# A helical minibinder against MraZ

The surface covered by the binder combined several strands and loops with a helical stretch near the target's C-terminus, and it mixed aromatic and aliphatic side chains with acidic ones. The target was the transcriptional regulator MraZ from a Clostridiales bacterium, possibly a single domain of it, and the binder was a three-helix design of 75 residues.

Target sequence: MFYGDSFVTIDTKGRMVIPAKFRDELGENFILMRGFDLCVNIYPKERFEKLKESFLQMKTSDEAYRITSRRLLGSVQEAEFDAQGRLSISQPLREFAKFKKEIHVLGTGDHIELWDKDEYDRYYDDYCTGESFAEASKCLDF

Starting binder: SEEAMLEGKLAYLISSVEKLFSMMTEEDREEVKELVKLTKEALKNGNLKSVKMWLVKLLEKLIEAKARIEARINQ

Modelled complex:
């Protein structure tokens, strides 16, 4: 399980180092993929196989989700750390997530999320200061 | 202030945790506890950007947990 947040930099070749405790939990081979938001998700290989099975079990009743899940699966990059412990992010994934230099690394449970600093700040600030938090929280009303 | 607004959102979510906790799965309870802890730590450290992020993650987890409770009750 991955819990915590930290901030790292990505170099001009798209390489970065993530916290050692996250590296240990990911193992040798893992999966990078587009997130539902403008971020890059990292899954341990076993967790990705369960996620893929879940996507394939989605039926026609949620057409928009099915179309989105196919786009996400098409973005998969199999990955491993290099000899110096660095992770390389493909140019298509960096372009999708709008990575510049500062990257927020989030452990959110069963996967890691990589966010560009500006997109992270905008997304979570907008969510908390706009109407999104209040609208979503109505689901918790009794 | 921004900090006070965020503290209010956390208090609201903790109230929801208290209402749902006994009905959650063990896995949901453990995740919710961790998210509450992480939010409180970010507040204590004055890291308001992390607070915003953890509040959103906690909210999303509670919505998922409530949906699981409702699905179980309807069976």
């Amino acid at each position: 399980m991955f819990y915590g947040d930290s901030f790292v930099t990505i170099d001009t070749k798209g390489r970065m180092v993530i916290p050692a405790k996250f590296r240990d939990e990911l193992g040798e081979n893992f999966i990078l993929m587009r997130g539902f938001d403008l971020c890059v998700n990292i899954y341990p290989k076993e967790r990705f196989e369960k996620l893929k099975e879940s996507f394939l079990q989605m039926k026609t009743s949620d057409e928009a989700y099915r179309i989105t899940s196919r786009r996400l699966l098409g973005s998969v990059q199999e990955a491993e750390f290099d000899a110096q412990g660095r992770l390389s992010i493909s140019q298509p994934l960096r372009e999708f997530a709008k990575f510049k230099k500062e990257i927020h690394v989030l452990g959110t449970g069963d996967h890691i999320e990589l966010w560009d600093k500006d997109e992270y700040d905008r997304y979570y600030d907008d969510y908390c200061t706009g109407e999104s938090f209040a609208e979503a929280s109505k689901c918790l009303d009794f | 202030s921004e900090e006070a607004m965020l503290e209010g959102k956390l208090a609201y979510l903790i109230s929801s945790v208290e209402k749902l906790f006994s009905m959650m799965t063990e896995e949901d309870r453990e995740e919710v506890k961790e998210l509450v802890k992480l939010t409180k730590e970010a507040l204590k450290n004055g890291n308001l950007k992390s607070v915003k992020m953890w509040l959103v993650k906690l909210l999303e987890k509670l919505i998922e947990a409530k949906a699981r409770i409702e699905a179980r009750i309807n069976q």

Every structure and outcome here reflects how a computer model saw the interface; none was measured at the bench.

## 1. K49P

K49P was expected to enhance affinity and was carried forward. In the binder's third helix, lysine had formed a salt bridge with target D121 but also lay close to target K117. Proline only grazed target Y120 and D121. Removing the repulsion between the lysines may have been worth more than the salt bridge.

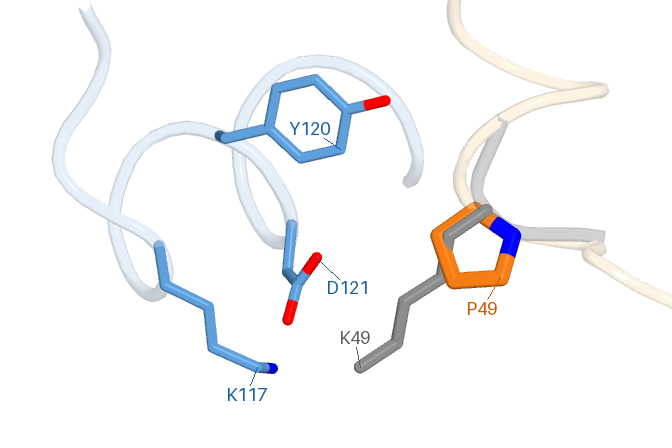
K49P beside target K117, Y120 and D121, with the old side chain in gray, the new one in orange and target residues in blue. These views use one predicted model apiece and draw its polar contacts as dashes; the description keeps to bonds found in a majority of the models.

## 2. E31M

With E31M, the candidate was predicted to bind more weakly than the best design so far. The second-helix glutamate had brushed target M1 and Y3, and methionine made similarly faint contact with target Y3, T108 and G109. The hydrophobic side chain apparently found no firm seat.

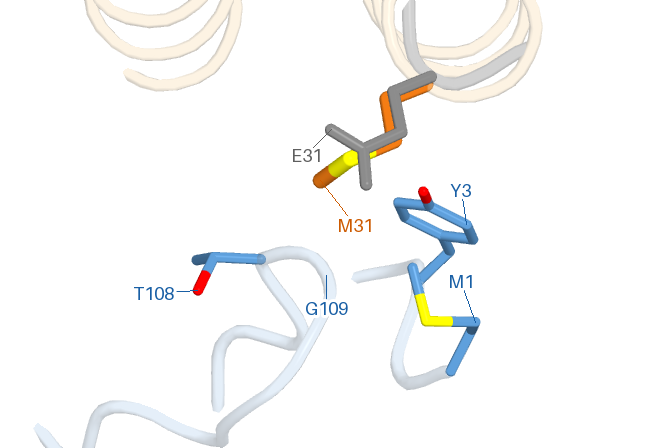
E31M with target M1, Y3, T108 and G109.

## 3. L38T

L38T was expected to reduce affinity sharply. Leucine, in the second helix, had rested against target Y3, which the shorter, more polar threonine scarcely reached. A new hydrogen bond from binder W54 to target D5 did not compensate, suggesting that nonpolar cover for the tyrosine mattered.

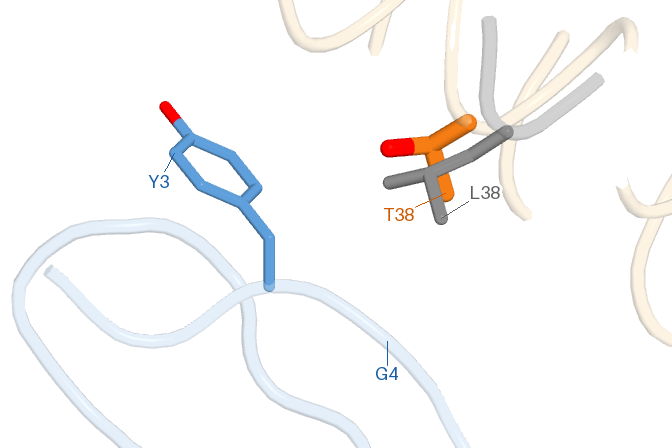
L38T with target Y3 and G4.

## 4. K52L

Predicted binding became much weaker with K52L. The third-helix lysine had lain along target Y124, D125 and C128 and formed a salt bridge with D125. Leucine could not supply that charge, a plausible cause, although the model gave no reliable placement from which to read new contacts.

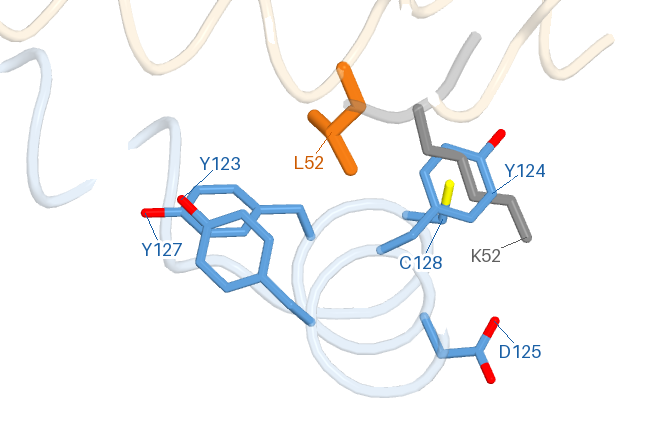
K52L with target Y123, Y124, D125, Y127 and C128.

## 5. E34Q and R68K

Together, E34Q and R68K left expected affinity about the same, and neither was kept. Glutamine leaned on target Y3 as glutamate had, while neither arginine nor lysine at binder position 68 made lasting contact with the target.

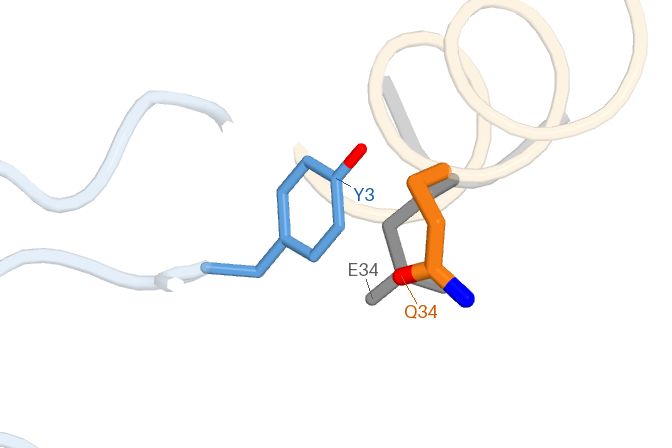
E34Q with target Y3.

## 6. L13F

The L13F candidate was predicted to bind far more weakly. Leucine in the first helix had nestled against target F133. A larger, rigid ring may have crowded that spot, but the modelled arrangement was too uncertain to show it.

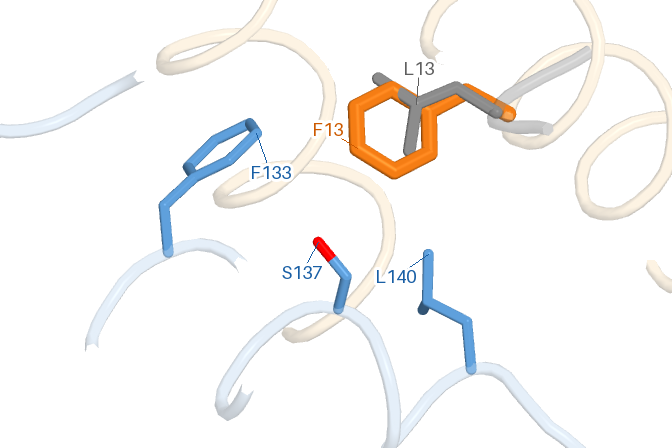
L13F with target F133, S137 and L140.

## 7. E31M and L35F

The pairing of E31M with L35F was predicted to bind more tightly and became the best design so far. Binder L35 had made no stable target contact, whereas phenylalanine reached target Y3 and T108. Methionine now settled against target M1, Y3 and G109. Binder E27 also met target M1 and formed a salt bridge with R47, though near the like charge of D110, while binder S16 drew back from target L140.

Since E31M alone had been unfavorable, adding L35F made the difference, perhaps by filling a gap and steadying the second helix. L35F was never tried alone.

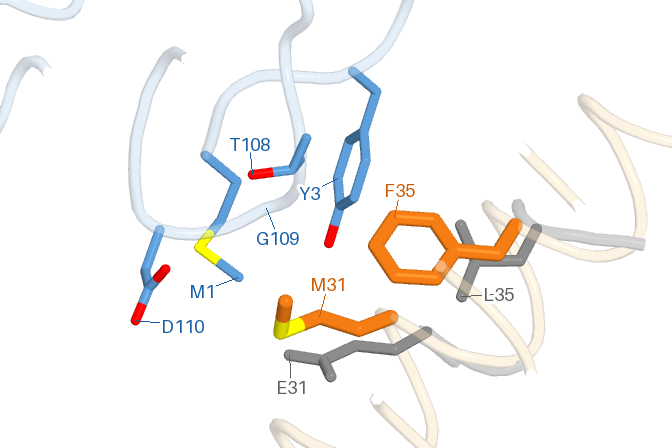
E31M and L35F with target M1, Y3, T108, G109 and D110.

## 8. M31L and F35E

A large drop in expected affinity followed M31L with F35E. Leucine retained only target Y3 among methionine's partners, glutamate held none of phenylalanine's, and binder S50 lost its hydrogen bond to target D5. Replacing an aromatic ring with a charge beside Y3 was a likely cost, but the two substitutions could not be separated.

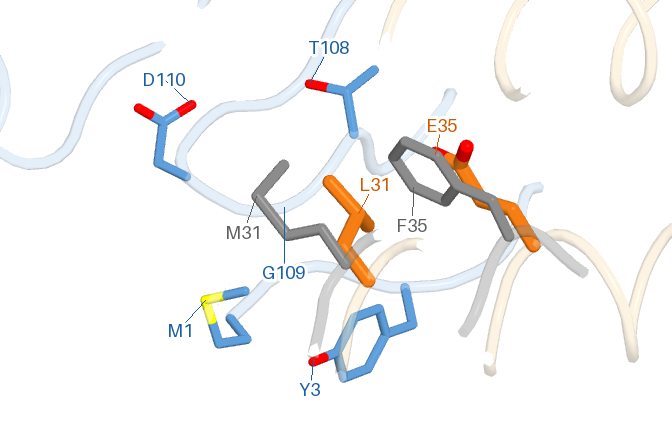
M31L and F35E with target M1, Y3, T108, G109 and D110.

## 9. L38I and M53L

L38I combined with M53L was predicted to weaken binding greatly. Isoleucine kept target Y3 but lost G4. In the third helix, leucine met the same target residues as methionine had: D5, L106, Y120 and Y124. Binder K52 slipped from target Y124, among other shifts. These contacts hardly explained so large a loss, though altered branching at either site may have spoiled a close fit.

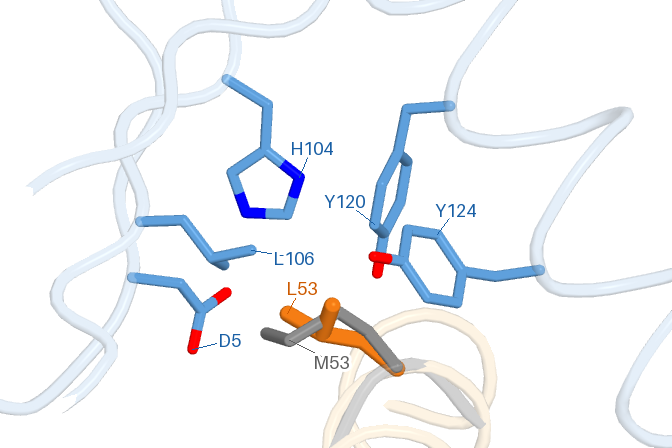
M53L with target D5, H104, L106, Y120 and Y124.

## 10. M31S and E60A

The candidate carrying M31S and E60A was predicted to bind about as tightly as the best design so far and was not adopted. Serine traded methionine's nonpolar contacts for a hydrogen bond to target Y3, while binder E30 lost its own bond to that residue. Alanine removed a negative charge near target D37. Methionine thus seemed dispensable, unless the two effects had cancelled.

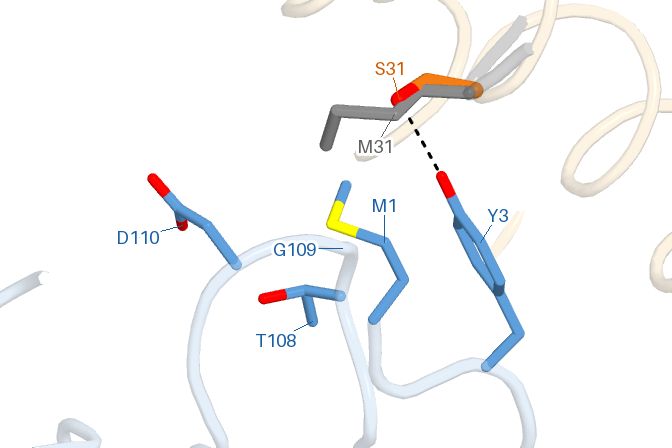
M31S with target M1, Y3, T108, G109 and D110.

## 11. S16G and L62W

S16G with L62W was expected to reduce affinity. Glycine, like serine, only skimmed target L140. Tryptophan extended leucine's contact with L140 to target C139 and F142, but binder L59 and I63 both lost hold of L140. The bulky ring may have displaced its neighbors, or glycine may have loosened the first helix.

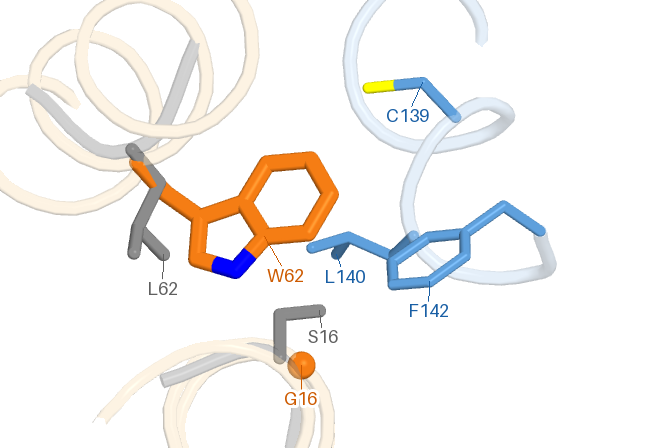
S16G and L62W with target C139, L140 and F142.

## 12. L20I

L20I made no appreciable difference to predicted binding and was set aside. Both first-helix side chains lay against target F142, so this terminal ring seemed to accept either aliphatic shape.

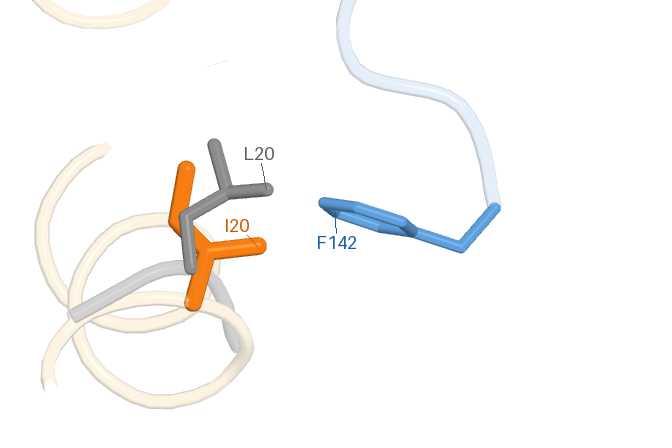
L20I with target F142.

## 13. E34K

Expected affinity held steady with E34K, which was not retained. Lysine stayed against target Y3 despite the reversed charge. Binder E30 lost its hydrogen bond to Y3, and binder E27 lost both its salt bridge with target R47 and its unfavorable approach to D110, with little net consequence.

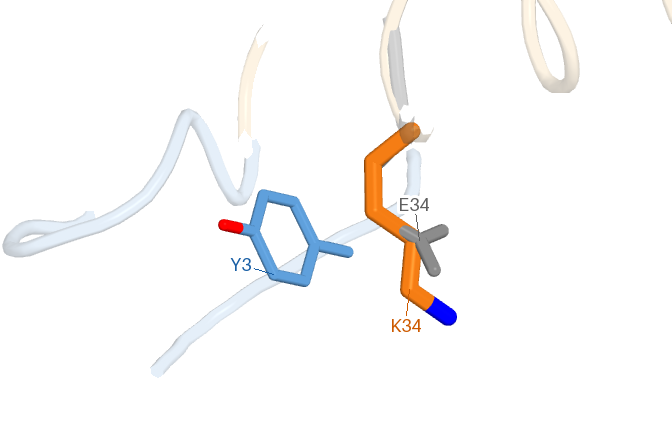
E34K with target Y3.

## 14. P49Q

P49Q was predicted to bind about equally well, so proline stayed. Glutamine replaced proline's light touch on target Y120 and D121 with a hydrogen bond to D121. That two such different neutral residues performed alike supported the idea that the earlier gain came from removing lysine's charge.

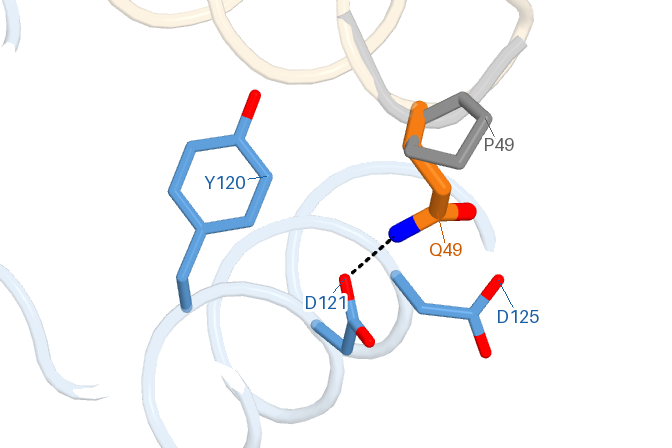
P49Q with target Y120, D121 and D125.

## 15. E34V

With E34V, expected affinity was essentially unchanged, and the substitution was dropped. Even the short valine maintained glutamate's contact with target Y3. Binder M31 left target G109 and binder E30 lost its bond to Y3, without evident cost.

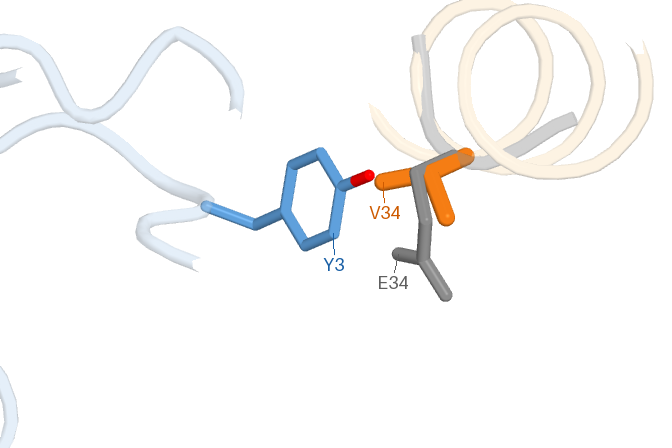
E34V with target Y3.

## 16. E34M

E34M neither enhanced nor reduced expected affinity noticeably, and glutamate remained. Methionine also lay against target Y3, while binder L38 lost target G4 and binder E30 and M31 shifted as they had with valine. Position 34 apparently needed no particular chemistry to flank the tyrosine.

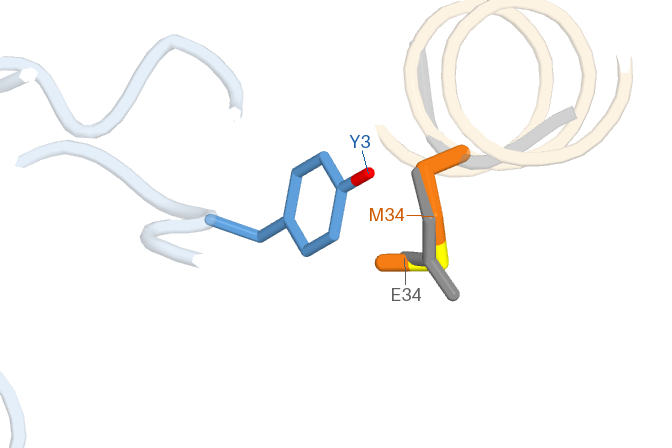
E34M with target Y3.

## 17. L38F and W54F

Weaker binding was predicted for L38F together with W54F. The new phenylalanines kept their predecessors' partners, target Y3 and G4 for position 38 and target G4 and D5 for position 54. Binder K61 gained a hydrogen bond to the backbone of target T108, and binder E30 lost its bond to Y3. The contacts offered no clear explanation, and neither substitution could be singled out.

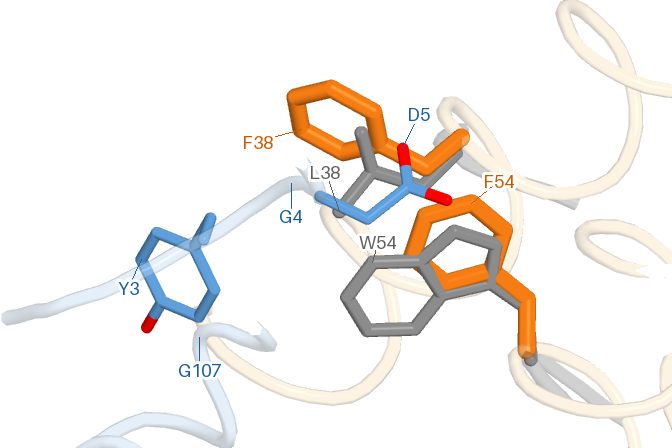
L38F and W54F with target Y3, G4, D5 and G107.

## 18. E60I

E60I left predicted binding much as it was and was not kept. Isoleucine removed the third-helix glutamate's charge near target D37 and just reached Y127, while binder E27 lost its salt bridge with target R47. Taken with the earlier alanine, this suggested little to gain from relieving the repulsion.

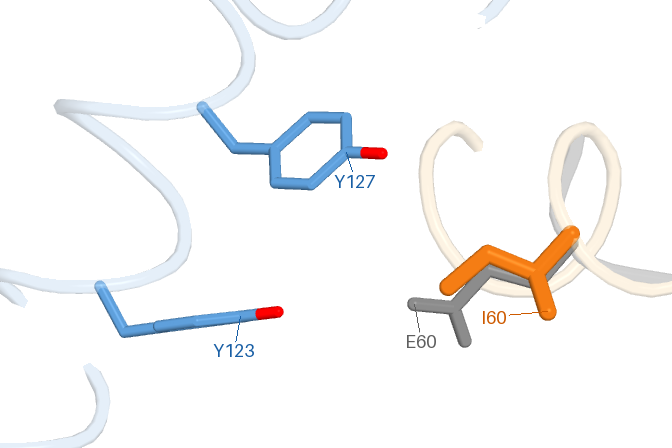
E60I with target Y123 and Y127.

## The best design and what the target favored

The best design overall was candidate 7, carrying K49P, E31M and L35F. It was predicted to bind far more tightly than the starting design, and its interface was modelled with confidence.

Final binder: SEEAMLEGKLAYLISSVEKLFSMMTEEDREMVKEFVKLTKEALKNGNLPSVKMWLVKLLEKLIEAKARIEARINQ

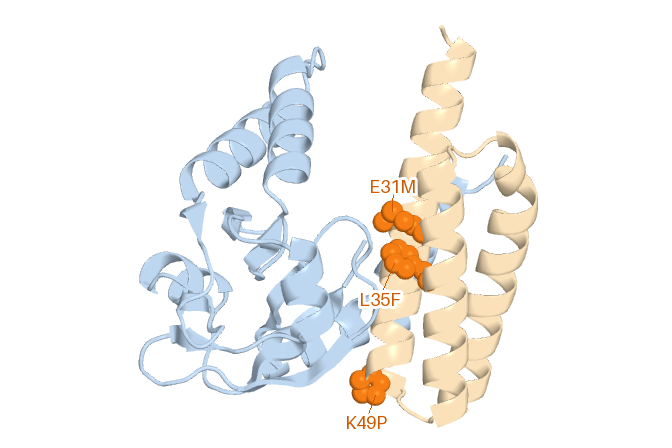
The final complex, with the target in pale blue, the binder in pale orange and side chains that differ from the start as orange spheres.

The predictions favored close nonpolar cover around target Y3, with leucine at binder position 38 and phenylalanine at 35, accompanied here by methionine at 31. They also favored lysine at binder 52 opposite target D125, leucine at 13 against target F133, and a neutral residue at 49 near target K117. Binder M53 and W54 covered the area around target D5, and binder L59, L62 and I63 surrounded target L140. Keeping these looked prudent, although M53, W54 and L62 were changed only in pairs, and L59 and I63 not at all.

Binder position 34 accepted charged, polar and nonpolar side chains, position 20 took either leucine or isoleucine, and position 60 did not need its charge. The predictions argued against threonine at 38, an aromatic ring at 13, leucine in place of K52, and methionine at 31 without F35. Paired substitutions also cast doubt on a charge at 35 and extra bulk at 62.